Engineer: The target is a LuxR family regulatory protein from Nonomuraea: MRVDDAAFESVFTSLSKREIEVMDLIADGESNGQIARRLFLSEKTVKNHVNRIYAKLGVDSRVTAIGLWRSRHQ

The starting antibody Fv, numbered sequentially along each chain, is: VH: QVQLQQSGAELVRAGSSVKMSCKASGYTFTGPQMNWVKQRPGQGLEWIGYIMTYIDGASYNEKFKGKTTLTVDRSSSTAYMQLRSLTSEDAAVYFCARLHFTPGDDDEIAFDSWGQGTTLTVSS VL: DIQMTQTTSSLSASLGDRVTISCRASQDVYDFLNWYQQKPDGTVKLLIYYSSKLQSGVPSRFSGSGSGTDYSLTISNLEHEDIATYFCQQLEGARATFGGGTKLEIK

In silico complex, binder last:
Amino acid sequence: MRVDDAAFESVFTSLSKREIEVMDLIADGESNGQIARRLFLSEKTVKNHVNRIYAKLGVDSRVTAIGLWRSRHQ
Amino acid sequence: QVQLQQSGAELVRAGSSVKMSCKASGYTFTGPQMNWVKQRPGQGLEWIGYIMTYIDGASYNEKFKGKTTLTVDRSSSTAYMQLRSLTSEDAAVYFCARLHFTPGDDDEIAFDSWGQGTTLTVSS
Amino acid sequence: DIQMTQTTSSLSASLGDRVTISCRASQDVYDFLNWYQQKPDGTVKLLIYYSSKLQSGVPSRFSGSGSGTDYSLTISNLEHEDIATYFCQQLEGARATFGGGTKLEIK
Repeated sequence: MRVDDAAFESVFTSLSKREIEVMDLIADGESNGQIARRLFLSEKTVKNHVNRIYAKLGVDSRVTAIGLWRSRHQ
Repeated sequence: QVQLQQSGAELVRAGSSVKMSCKASGYTFTGPQMNWVKQRPGQGLEWIGYIMTYIDGASYNEKFKGKTTLTVDRSSSTAYMQLRSLTSEDAAVYFCARLHFTPGDDDEIAFDSWGQGTTLTVSS
Repeated sequence: DIQMTQTTSSLSASLGDRVTISCRASQDVYDFLNWYQQKPDGTVKLLIYYSSKLQSGVPSRFSGSGSGTDYSLTISNLEHEDIATYFCQQLEGARATFGGGTKLEIK
């Protein structure tokens, strides 16, 4: 059940600009290594972004994160 | 002021179930997930799982699947934990704790507020 | 699953001492390591987040350090109210794992 649009959107707006950029690439099917090369970051930095994204979204898998992220863009 | 007020101590018979509560105040409940933590007497902290508050969903430490059900009542800003088929191993203090993150400080992701704990005693 | 190990389960020290409590992760946790204090009455509070950042209202005599798999909590100028059990915690996304705890006693 979706609570309401304001609560749902508030969680997603807690992501930084860079975290949104990383999550968009995750949703496009890119691996951490591919994201690192694309964004000119280390894989450690990408893993840090991924960990923050998952914590803020309240998810514990890549598949769940992608599903949740795509439901926002509907 | 953020507060997590947990329900009172419970004495419950082995084999039965118990449901305890964690009422949140001082912040917007729908957003931060609610976590539950077990502590047996003289033991450390053991993470049970979390319940999402802005969408349906819970995730459990594998050890507690089948034992524990997490729910929320968004209208009363209250999280619940039910334990079933109680045994002496379930006698413990149970805490709720919110996972907090601060806009503008991407590194502040932690259990920043804890309930006072609910003591569960299991009788034979 | 990531395991968190606090090798010292109990530590005795004197008032005014500087003590260091260690925490080791079974794999890199990328500085997503928090420290909590549990007082003898059972109350728990956050001390340190992201390995080294001090939570608001926590005395500056508490500090955290480390990286990779090895992290430490340091208490300088030990005071009586620092009698507590200290837990490290890592976050892997939304999942949490606690260390076994280090009980600090004043001798």

Analyst: Every structure and every effect on binding here is a computational prediction, not a measurement.

Engineer: What does Y to V at position 30 do, in light CDR-L1?

Analyst: Predicted binding is about the same, so the starting design remains the parent sequence. Light Y30 lies against target K44 and K47, while the shorter valine meets target N48. Light F32 loses its N48 contact, but light D28 gains a salt bridge to target K44, which may compensate.

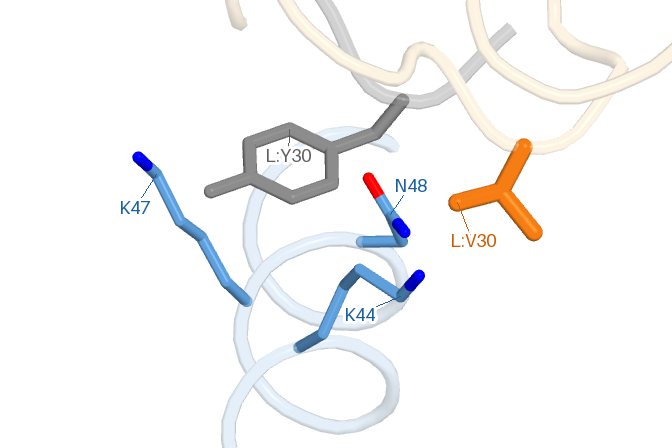
Light Y to V at position 30 is shown near target K44, K47 and N48, with the old side chain gray, the new one orange and target residues blue. Each close-up shows one of several predicted models, with close polar atoms joined by dashes; some don't hold up in repeat predictions, and the text doesn't count them.

Engineer: And M to L at position 52, in heavy CDR-H2?

Analyst: This candidate scores above the parent sequence and replaces it. Both side chains rest on target G58, though the less flexible leucine may fit that loop glycine better. Elsewhere, heavy Y54 reaches target A7, light Y50 gains a hydrogen bond to target N48, and heavy D106 no longer sits near the like charge of target E19.

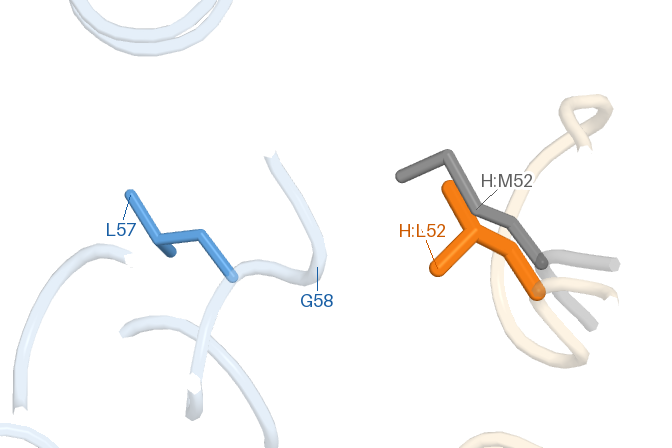
Heavy M to L at position 52 appears beside target L57 and G58.

Engineer: What about F to Q at position 101, in heavy CDR-H3?

Analyst: Predicted binding is far weaker, so phenylalanine stays. Its ring lies against target S14 and K56, whereas the glutamine candidate cannot be placed reliably on the target. A flexible polar side chain probably cannot replace that broad nonpolar surface.

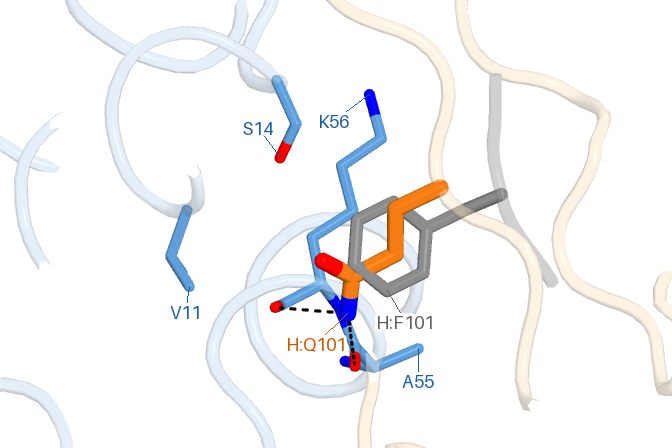
Heavy F to Q at position 101 is drawn with target V11, S14, A55 and K56.

Engineer: What happens with D to S at position 107 in heavy CDR-H3, together with A to N at position 94 in light CDR-L3?

Analyst: Predicted binding is stronger, and both edits enter the parent sequence. Light N94 keeps alanine's contact with target A55, adds Y54, and hydrogen bonds to the V59 backbone. Heavy S107 only grazes target R52, giving up aspartate's salt bridge. Heavy L99 now meets target A55 and light E92 meets target N51, while heavy Q33 loses a hydrogen bond to the A55 backbone. Neither edit can be credited alone.

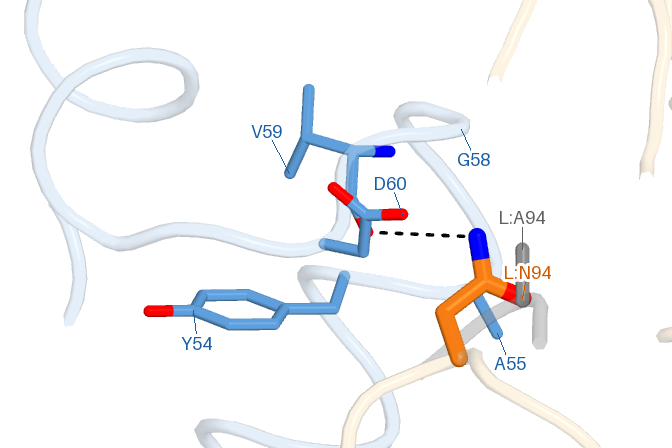
Light A to N at position 94 is shown among target Y54, A55, G58, V59 and D60.

Engineer: How about two heavy edits, L to I at position 52 and L to I at position 99, in CDR-H3?

Analyst: The pair scores below the parent sequence and is dropped. Heavy I52 still touches target G58, but heavy I99 lacks leucine's steady contact with target A55. Heavy I55 and R74 also lose target F8 and V3, respectively. Branching nearer the backbone may fit less well at either position or both.

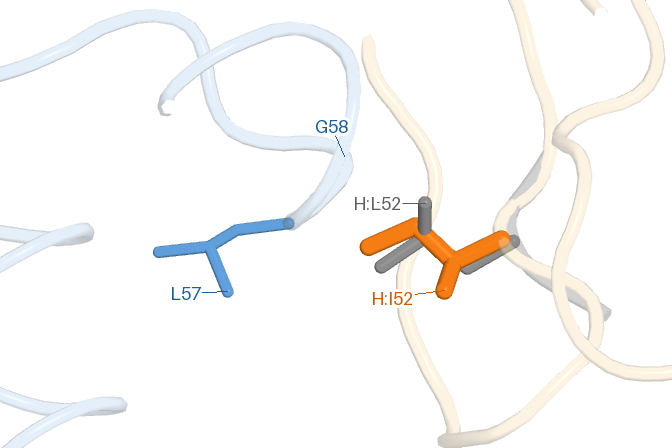
Heavy L to I at position 52 appears beside target L57 and G58.

Engineer: Back on the light chain, what does Y to S at position 30 do?

Analyst: It scores about level with the parent sequence, which is kept. Serine only brushes target K44, K47 and N48, and light E92 loses target N51. Heavy Y54 and D56 gain backbone hydrogen bonds to target V3 and M1, respectively. Tyrosine's contact with the lysines seems dispensable.

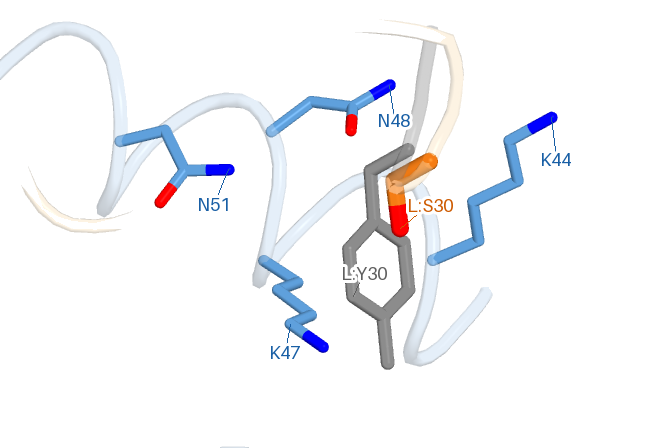
Light Y to S at position 30 is drawn with target K44, K47, N48 and N51.

Engineer: And light Y to W at position 30?

Analyst: Predicted binding is much weaker, and the edit is discarded. Tryptophan touches target K44 and K47 just as tyrosine does, so the local contacts don't explain it. Light N94 gains target D60, but heavy Y54 loses target F8 and L57, and light F32 loses target R52. The larger ring may shift how the antibody sits.

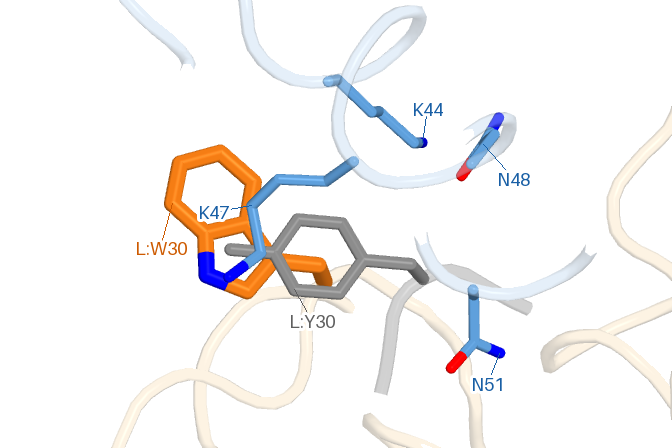
Light Y to W at position 30 is shown near target K44, K47, N48 and N51.

Engineer: What about light Y to R at position 30?

Analyst: That candidate scores far below the parent sequence and is set aside. No dependable bound arrangement emerges. Arginine would bring positive charge to where tyrosine meets target K44 and K47, so repulsion is a plausible cause.

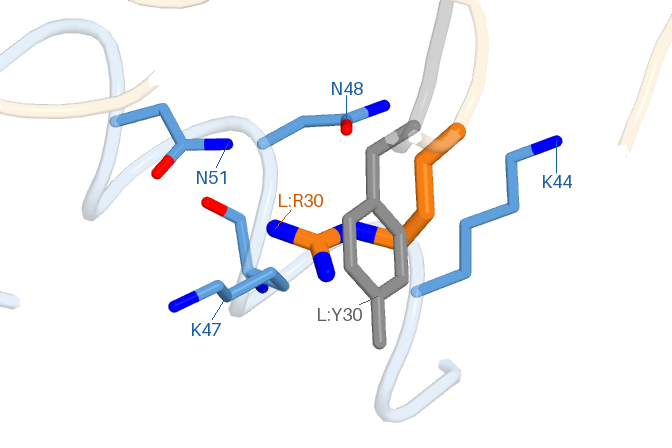
Light Y to R at position 30 is overlaid on the parent sequence's pose, near target K44, K47, N48 and N51.

Engineer: And the opposite charge, light Y to D at position 30?

Analyst: Predicted binding is again far weaker, so tyrosine remains. Aspartate touches and hydrogen bonds to target N48 instead of pairing with the lysines. Despite gains elsewhere, including light D28 against target K44, light F32 loses target N48, heavy L99 loses target A55, and heavy S59 loses its hydrogen bond to target D60. The position appears to tolerate uncharged side chains no larger than tyrosine.

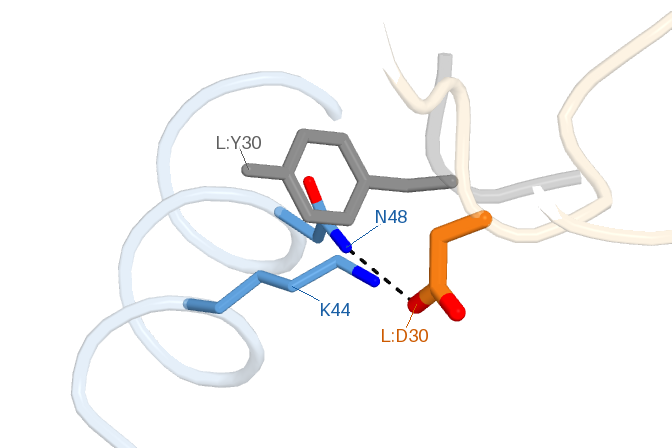
Light Y to D at position 30 appears near target K44 and N48, with the old binder overlaid on the new pose.

Engineer: What does R to H at position 95 do, in light CDR-L3?

Analyst: It scores far below the parent sequence, so arginine stays. Light R95 lies against target D60 and forms a salt bridge with it, while the histidine candidate's placement is uncertain. Shorter and mostly neutral, histidine probably cannot sustain that pairing.

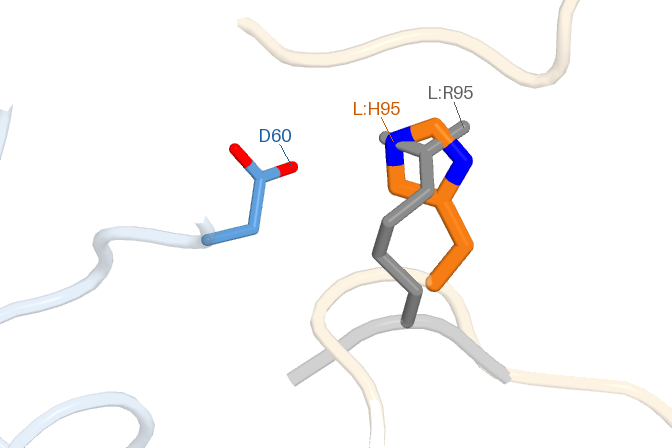
Light R to H at position 95 is overlaid on the parent sequence's pose beside target D60.

Engineer: In the same light loop, what about E to G at position 92?

Analyst: Much weaker binding is predicted, and the edit is not kept. Light E92 touches target K47 and N51, forming a salt bridge with the lysine. The candidate yields no trustworthy complex, but glycine removes both charge and side chain, and may also loosen the loop.

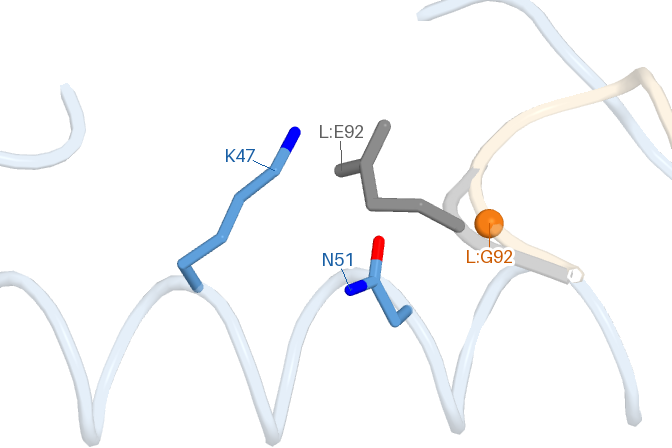
Light E to G at position 92 is overlaid on the parent sequence's pose near target K47 and N51.

Engineer: And light N to P at position 94?

Analyst: This scores far below the parent sequence, which keeps asparagine. Light N94 rests on target Y54 and A55 and hydrogen bonds to the V59 backbone. With proline, the binding geometry is unresolved. It lacks the side-chain amide, and its ring may distort the loop.

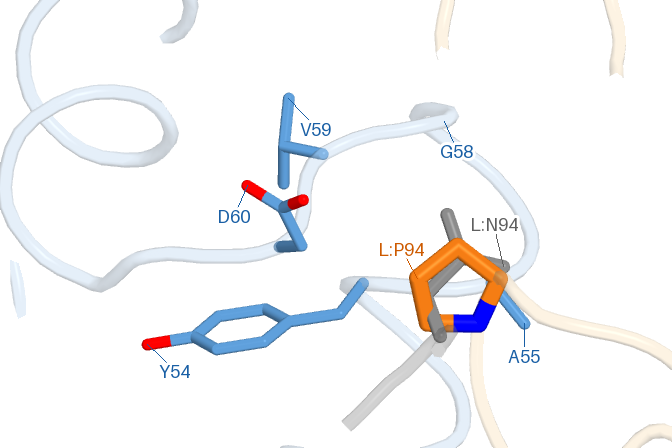
Light N to P at position 94 is drawn with target Y54, A55, G58, V59 and D60.

Engineer: What happens with P to A at position 103, in heavy CDR-H3?

Analyst: Predicted binding is stronger, making this the new parent sequence. Both residues touch target S14, and heavy I109 loses target R52, so the contacts don't account for the gain. Removing proline's constraint may let the loop settle more comfortably.

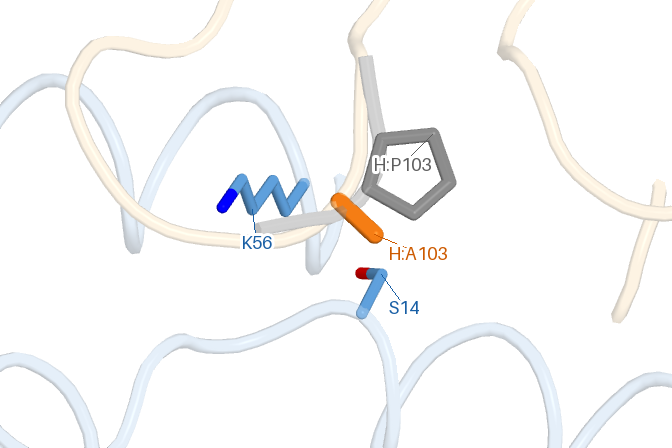
Heavy P to A at position 103 appears beside target S14 and K56.

Engineer: How about heavy S to W at position 107?

Analyst: The candidate scores far below the parent sequence, so serine stays. In the parent sequence, heavy S107 hydrogen bonds to target K56 and, through its own backbone, to R52. Tryptophan instead lies against target N48, H49 and R52. Heavy I109 regains R52, but heavy F101 loses target S14. The added bulk apparently fails to repay the lost hydrogen bonds.

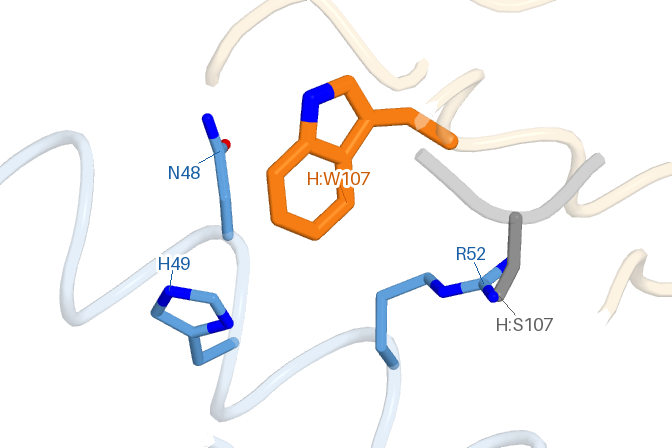
Heavy S to W at position 107 is shown near target N48, H49 and R52, with the old binder overlaid on the new pose.

Engineer: And G to L at position 104, in the same heavy loop?

Analyst: Predicted binding is far weaker, and glycine is retained. The backbone of heavy G104 hydrogen bonds to target K56 and to the S14 backbone. The leucine candidate cannot be positioned with confidence. Such a close approach may need glycine's small size or unusual backbone angles.

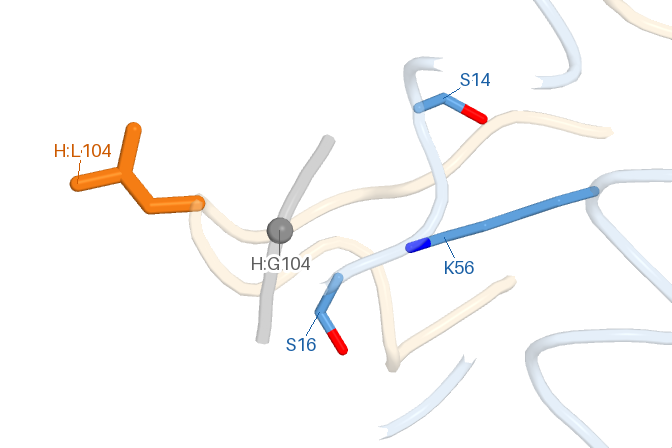
Heavy G to L at position 104 is overlaid on the parent sequence's pose near target S14, S16 and K56.

Engineer: Which design is best overall?

Analyst: The best carries heavy M to L at position 52, P to A at position 103 and D to S at position 107, plus light A to N at position 94. It scores far above the starting design, with a confidently predicted interface.

Its sequence is: VH: QVQLQQSGAELVRAGSSVKMSCKASGYTFTGPQMNWVKQRPGQGLEWIGYILTYIDGASYNEKFKGKTTLTVDRSSSTAYMQLRSLTSEDAAVYFCARLHFTAGDDSEIAFDSWGQGTTLTVSS VL: DIQMTQTTSSLSASLGDRVTISCRASQDVYDFLNWYQQKPDGTVKLLIYYSSKLQSGVPSRFSGSGSGTDYSLTISNLEHEDIATYFCQQLEGNRATFGGGTKLEIK

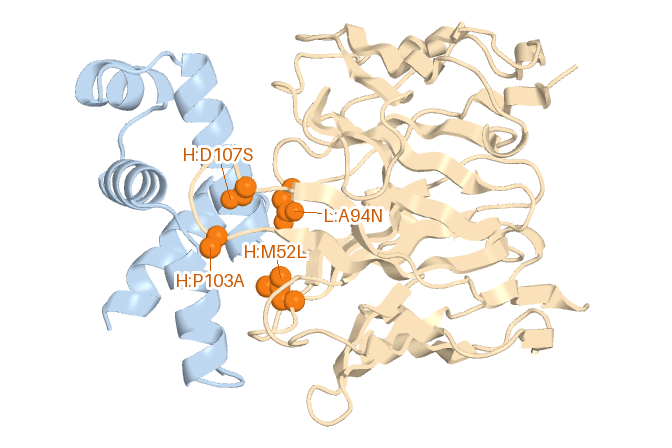
The whole final complex shows the target in pale blue, the binder in pale orange and the side chains that differ from the start as orange spheres.

Engineer: What does this target want from a binder?

Analyst: The predictions favor a polar light CDR-L3 with matched charges: E92 for target K47, R95 for target D60, and N94 offering an amide to the target's V59 backbone, though its gain comes jointly with heavy S107.

Around target S14 and K56, they favor an aromatic ring at heavy 101 with small residues nearby: alanine at 103, glycine at 104 and hydrogen-bonding serine at 107. Leucines at heavy 52 and 99 suit target G58 and A55, respectively. Heavy Y54 and I55 cover the nonpolar patch around target F8, and light F32 lies along target N48, N51 and R52, although no candidate edits them.

Light 30 accepts tyrosine, valine or serine, but the predictions disfavor tryptophan or either charge there. They also argue against the isoleucine pair at heavy 52 and 99, glutamine at heavy 101, bulk at heavy 104 or 107, proline at light 94, and removing the charge at light 92 or 95.